Residue replacements in a minibinder designed against an Fe-S oxidoreductase

The starting design was a 93-residue minibinder that lay against its target, an Fe-S oxidoreductase, through its first two helices and the loops that follow them. All structures were computed, and each effect on binding was judged from a model's assessment of the interface, not measured.

Target sequence: MGLFVTCLANMMRPSVAFAAAKLLTAAGCRVEVPERQVCCGQPALNSGARGEARSIAKQVIEAFEDHQHVVGPSGSCMATLRHAYPTLFADDPVWGPRAQRLAARSWELTSFLTEVVGMTDVPAHLAATVTYHDSCSGLRELGVKRQPRELLRSVEGLRLAEIKDAEVCCGFGGAFCIKYPEISGKMADDKIGCIEASGAEVLLGGDLGCLLHLAGRLKRRGSPVRVYHVAEVLAGMADAPGIGDPGAA

Starting binder sequence: NLSLEEIKKLAKLFARTKAEYGFMTEDVMELFAQAFLNRLGVDTIGIVKFDLREEPNEITYTFEYKDGTKSIIIQRGNILYLLINGKWYEIEL

Here is the predicted structure of the unmutated complex.
Amino acid sequence: MGLFVTCLANMMRPSVAFAAAKLLTAAGCRVEVPERQVCCGQPALNSGARGEARSIAKQVIEAFEDHQHVVGPSGSCMATLRHAYPTLFADDPVWGPRAQRLAARSWELTSFLTEVVGMTDVPAHLAATVTYHDSCSGLRELGVKRQPRELLRSVEGLRLAEIKDAEVCCGFGGAFCIKYPEISGKMADDKIGCIEASGAEVLLGGDLGCLLHLAGRLKRRGSPVRVYHVAEVLAGMADAPGIGDPGAA
Amino acid sequence: NLSLEEIKKLAKLFARTKAEYGFMTEDVMELFAQAFLNRLGVDTIGIVKFDLREEPNEITYTFEYKDGTKSIIIQRGNILYLLINGKWYEIEL
Repeated sequence: MGLFVTCLANMMRPSVAFAAAKLLTAAGCRVEVPERQVCCGQPALNSGARGEARSIAKQVIEAFEDHQHVVGPSGSCMATLRHAYPTLFADDPVWGPRAQRLAARSWELTSFLTEVVGMTDVPAHLAATVTYHDSCSGLRELGVKRQPRELLRSVEGLRLAEIKDAEVCCGFGGAFCIKYPEISGKMADDKIGCIEASGAEVLLGGDLGCLLHLAGRLKRRGSPVRVYHVAEVLAGMADAPGIGDPGAA
Repeated sequence: NLSLEEIKKLAKLFARTKAEYGFMTEDVMELFAQAFLNRLGVDTIGIVKFDLREEPNEITYTFEYKDGTKSIIIQRGNILYLLINGKWYEIEL
């Protein structure tokens, strides 16, 4: 199977990719990371730059064409592959079928582990109260909600505290932040208020873009809440510095 | 301890990631630049101040340490200038 690393994880948080690979290997998968990886092209798609988006999508399709499954630790990126790519090439007799075949093989990480592999337990430990942020794309486009929570329930010592607005968008999303900066900032601040009120010691999610946005706001407020990608906790890698913490890589 | 070739590869990855991703808030740009310094093996724990300057063809990230020294990243068009550990680098992207 091919691992879609994502551009943000590749540059900002390689441990997310390593955690995903560890979980997939433990699930019995042979993990390959194609060298010719780029972003999924979501920012170009969201801004209406169709030609740029098509060019990026062709590179992704070519890089992953020979893998039985394509799995990535991002709801937004994998939603782009599953839903946006087929639409982008709907009228193209060459690339349309290729995009459709990629879409049929593309999975968000926790959905793949629970629904394709049938994983129910992870050998991980985290003695902390944790809350989970549902990304807009993962929740609304892929139906990702139960899958990460089901796996987290097996983490020893972990207590999941659901926040009132877990499903509310973080306000991050490429062009959205440019077009609607006041609304984007308000949405992030409202989410932070709910997280702080929950008593959570750790914030988790499946989308690094949202997590970076929220982590930056938490640190600006002096919050002690640590932030990790859900894969890092499931893989037993939450002993390193959190997202946005000093020394985090 | 990184070779010049390794520094160049990371700088190109930094610039490509920013260009492909697009808009980032100032908070995210700080974390993004901090992650780049960490990848370069540059200390980020001692940072006490961050300044971001954005102009149409130039982005400057400035990190100040407690002892008054700085790490600086300047992306100007297709060139990245980098001050780390007291040494300047000029990298064509």

Binder residues L13 and T17 of helix 1 and F32, A35 and F36 of helix 2 gathered around target M11 and M12, while binder R39 hydrogen-bonded to the backbone of target N10 and M11. The loop between the helices placed Y21 against target C7, L8 and F172. Early in helix 2, D27, V28 and L31 met the target helix that carries L212 to R220. Binder N38, T44 and I45 reached the target's C-terminal loop. Each mutant was compared with the reference, meaning the best design up to that point.

(1) The combination of L13E in helix 1, G46K in a loop and E55K in strand 1 was predicted to be damaging. L13 had rested on target M11, whereas the glutamate only grazed target N10 and M11. Positions 46 and 55 made no lasting target contact before or after. Placing a charge beside a nonpolar methionine was the likeliest cause, although the replacements were not separated. The starting design remained the reference.

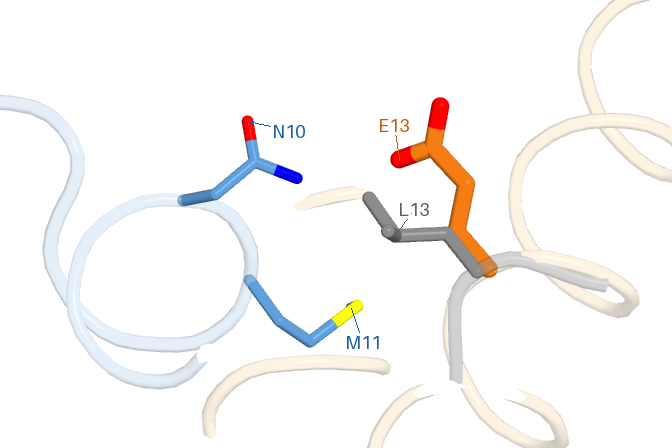
Binder L13E beside target N10 and M11, with the old side chain in gray, the new one in orange and target residues in blue. In every panel, a dashed line is a polar contact in that particular model; the text follows the consensus of the predictions, so the two can differ.

(2) F32L, in helix 2, gave a predicted loss and was not kept. The phenylalanine had spanned target M11 and M12, but the leucine reached only M12. Aromatic rings pack well against methionine, and the smaller side chain probably left this patch incompletely covered despite being hydrophobic.

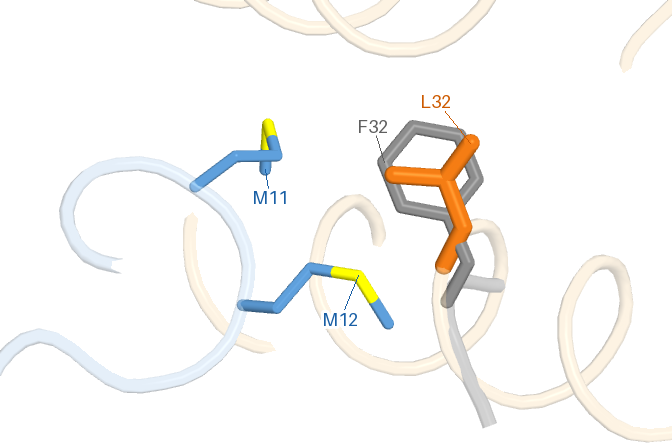
Binder F32L with target M11 and M12.

(3) E20Y, in helix 1, was predicted to be tolerated, and the reference was unchanged. The glutamate had lain against target V38 and C39; the tyrosine kept C39 and exchanged V38 for I56. Removing the charge and adding a large ring apparently traded one set of contacts for another of similar value.

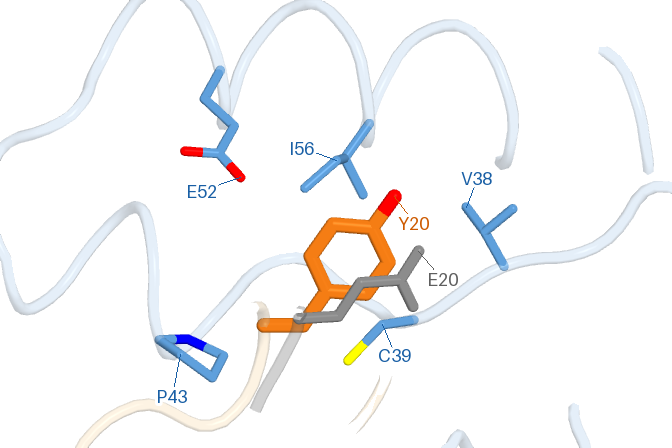
Binder E20Y with target V38, C39, P43, E52 and I56.

(4) F14I, in helix 1, was predicted to be severely damaging and was discarded. F14 had made only glancing contact with target M11, yet the mutant could not be placed on the target with confidence. So light a contact did not explain the size of the loss. The ring may have supported the binder's own fold, a role to which a β-branched residue in a helix could be poorly suited.

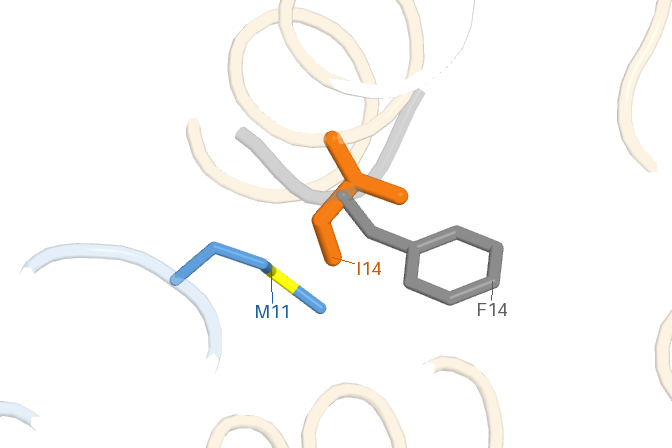
Binder F14I with target M11.

(5) E20L, in helix 1, was predicted to be advantageous, and this mutant became the reference. In place of the glutamate's packing against target V38 and C39, the leucine lightly brushed target C39, P43 and I56. Elsewhere, binder Q34 gained a hydrogen bond to the backbone of target D245. Since tyrosine had brought no gain, loss of the charge was not a sufficient explanation. A moderately sized, helix-favoring aliphatic residue may have suited this nonpolar surface better.

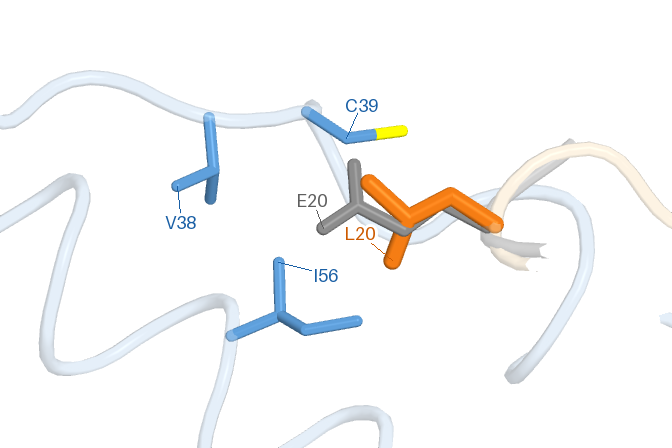
Binder E20L with target V38, C39 and I56.

(6) F32L, now made alongside L20, again produced a predicted loss and was dropped. As before, the leucine kept target M12 but lost M11. Binder Q34 also lost its hydrogen bonds to target K219 and the D245 backbone. The same result in a second background strengthened the inference that position 32 needed enough reach to cover both methionines.

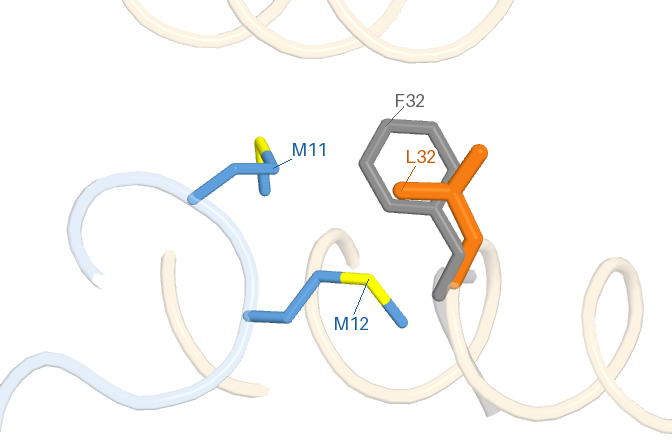
Binder F32L shown against target M11 and M12.

(7) N38D, late in helix 2, gave a predicted gain and joined E20L in the reference. The asparagine had hydrogen-bonded to the backbone of target A248; the aspartate bonded to that of G247 instead, while still lying against G247 and A249. Binder Q34 gained a bond to the backbone of target G244, and binder T44 settled against target P246. A carboxylate is a good acceptor for backbone amides, and it plausibly held the target's C-terminal loop in a more favorable position.

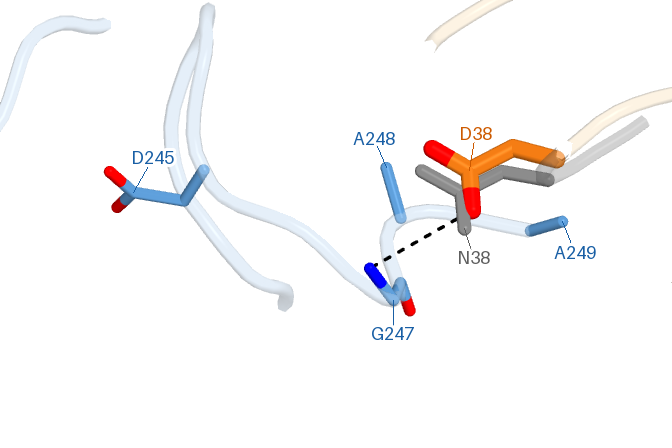
Binder N38D with target D245, G247, A248 and A249.

(8) F63Y, in strand 2, was predicted to be neutral and was not carried forward. Neither side chain engaged the target consistently, so the added hydroxyl presumably had nothing to offer the interface.

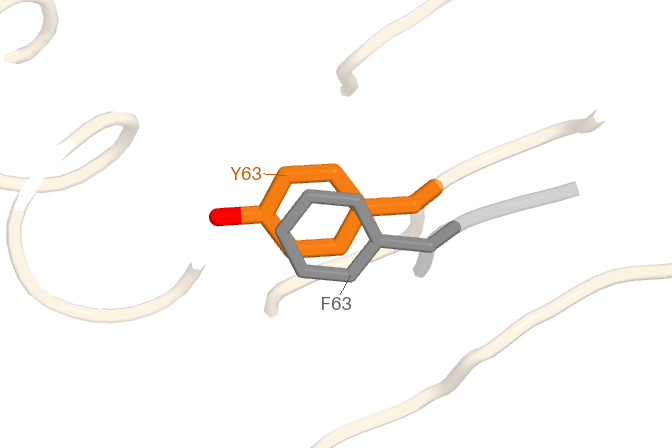
Binder F63Y, with no target residue near enough to be drawn.

(9) Y21I, in the loop between the helices, was predicted to be tolerated; the reference kept Y21. The tyrosine had contacted target L8, P43 and F172, whereas the isoleucine retained only L8. Nonpolar contact with L8 may have been enough here, since the smaller footprint carried no evident cost.

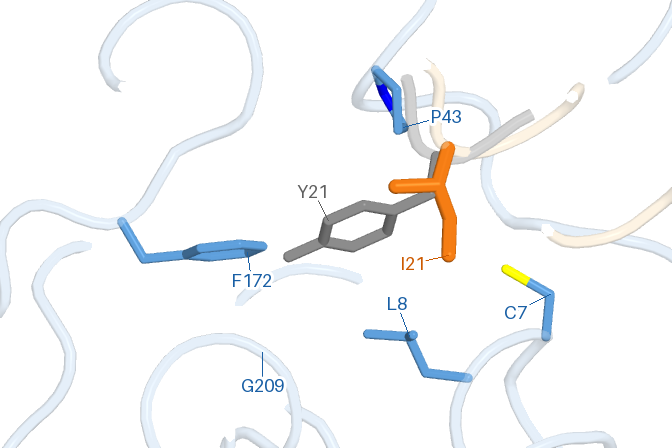
Binder Y21I with target C7, L8, P43, F172 and G209.

(10) T17M in helix 1, together with Q34N and the reversion D38N in helix 2, led to a large predicted loss, and none was retained. The methionine extended the threonine's contact with target M11 to include C7 and L8. However, Q34 had hydrogen-bonded to target K219 and the G244 backbone, and D38 to the target G247 backbone, and neither asparagine held any stable contact. The lost polar anchoring probably outweighed any benefit of the new packing, although the share of each replacement could not be assigned.

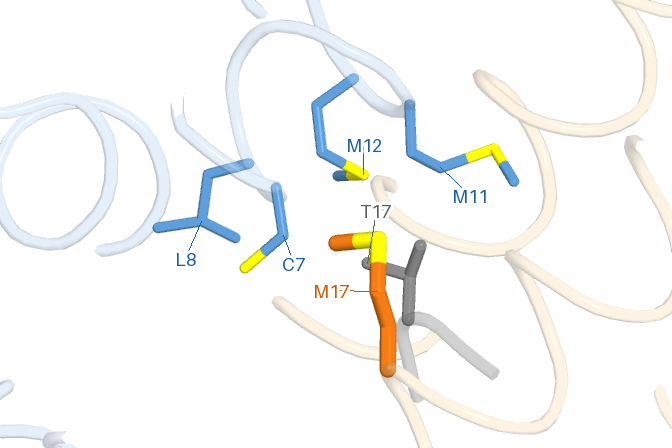
Binder T17M with target C7, L8, M11 and M12.

(11) E26W, E30H and R39W, all in helix 2, were together predicted to be strongly damaging and were rejected. W26 lay against target R220, which the glutamate had scarcely reached, but binder D27 lost its packing on that arginine. H30 gave up the salt bridge that E30 had made with target K219. W39 kept the contact with target P14 and the hydrogen bond to the M11 backbone, but not the bond to N10. The new aromatic surface seemed a poor substitute for these polar interactions, though no single replacement could be blamed.

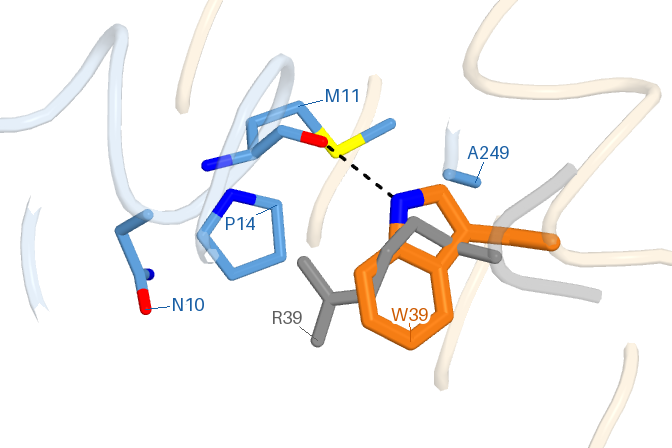
Binder R39W with target N10, M11, P14 and A249.

(12) Q34R alone, in helix 2, caused a large predicted loss, so the glutamine stayed. Q34 had linked target K219 and the G244 backbone through hydrogen bonds while resting on P246; the arginine found no stable partner. The salt bridge from binder E30 to target K219 also disappeared, as did the bond from binder D38 to target G247. A longer, positively charged side chain beside K219 probably disturbed the whole network.

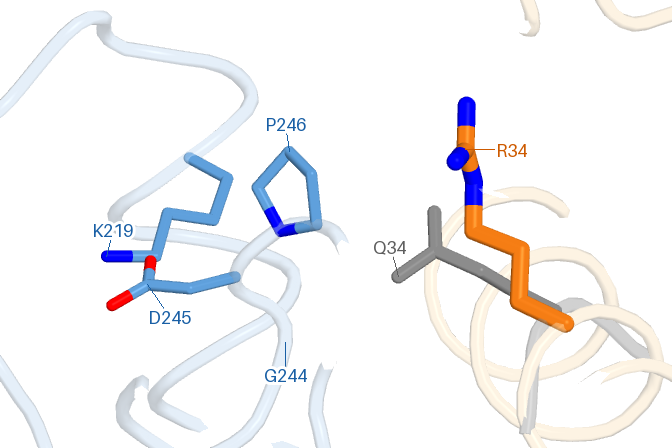
Binder Q34R with target K219, G244, D245 and P246.

(13) T62I, in strand 2, left predicted binding essentially unchanged and was not adopted. Neither residue had a persistent target contact. Both are β-branched and suit a strand, which may explain why the exchange mattered little.

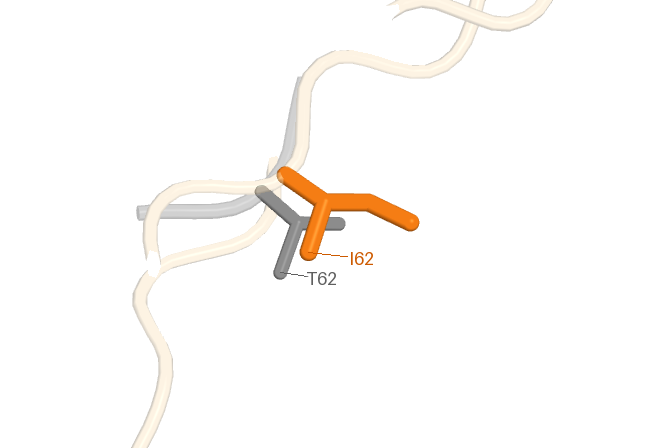
Binder T62I, with no target residue within drawing range.

(14) The loop replacements G22S and I45K, combined with V28D in helix 2, were predicted to be advantageous, and all three entered the reference. V28 had lain against target L212 and H213; the aspartate contacted target F172 and H213 and hydrogen-bonded to the histidine. Position 22 remained without a lasting contact, and K45 kept target P246 while losing the isoleucine's contact with G247. Binder F23 shifted from target C177 to F172 and G173. The new bond to H213 was a plausible source of the gain, but no mutant isolated it, and S22 might also have reshaped the loop.

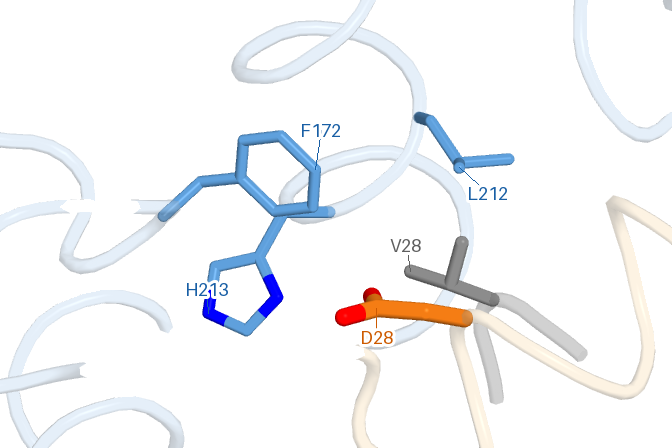
Binder V28D with target F172, L212 and H213.

(15) E30T, F32V and Q34N, all in helix 2, resulted in a large predicted loss, and the reference stood. No reliable placement on the target was obtained, so the new contacts could not be read. The original residues had supplied the salt bridge to target K219, the cover over M11 and M12, and the hydrogen bonds to K219 and G244. Shortening all three side chains probably removed nonpolar and polar anchors at once.

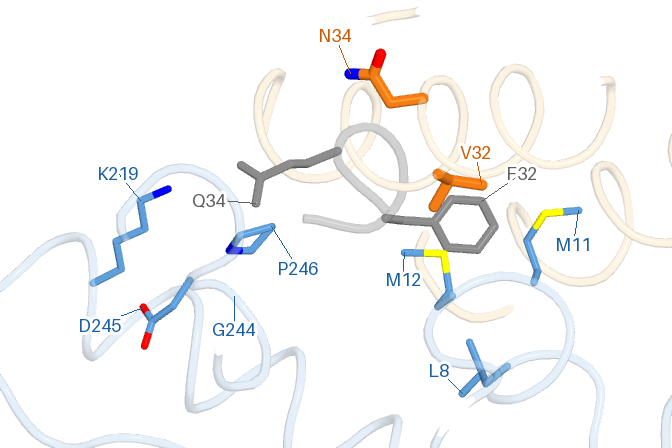
Binder F32V and Q34N with target L8, M11, M12, K219, G244, D245 and P246.

The best design was mutant 14, which carried E20L, G22S, V28D, N38D and I45K. It showed a large predicted gain over the starting design, and its interface was modelled with confidence.

Final binder sequence: NLSLEEIKKLAKLFARTKALYSFMTEDDMELFAQAFLDRLGVDTKGIVKFDLREEPNEITYTFEYKDGTKSIIIQRGNILYLLINGKWYEIEL

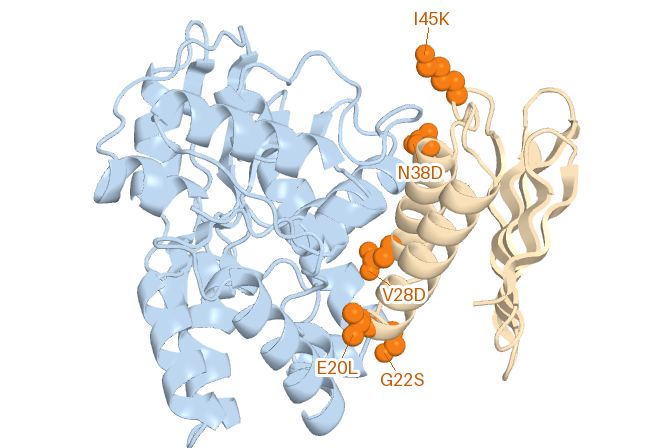
The whole final complex, with the target in pale blue, the binder in pale orange and the side chains that differ from the start as orange spheres.

Overall, the predictions favored a binder that covered target M11 and M12 with nonpolar side chains, namely L13, F14, F32, A35 and F36, with R39 bonding to the adjacent target backbone. Phenylalanine was preferred to the aliphatic residues tried at binder positions 14 and 32. Leucine did best of the residues tried at position 20, facing target C39 and P43, while position 21 accepted tyrosine or isoleucine.

They also favored a set of well-matched polar groups along helix 2: glutamine at 34 for target K219 and the G244 backbone, and aspartate at 38 for the G247 backbone. Glutamate at 30 for target K219 and aspartate at 28 for target H213 were supported only by combined replacements, and binder D27, paired with target R217 and R220, was never varied. The predictions argued against shrinking F14 or F32 and against arginine at 34. With less certainty, they argued against a charge at 13, a shorter amide at 34, and trading the charged residues of helix 2 for aromatic ones. The replacements in strand 2, away from the target, offered no predicted benefit.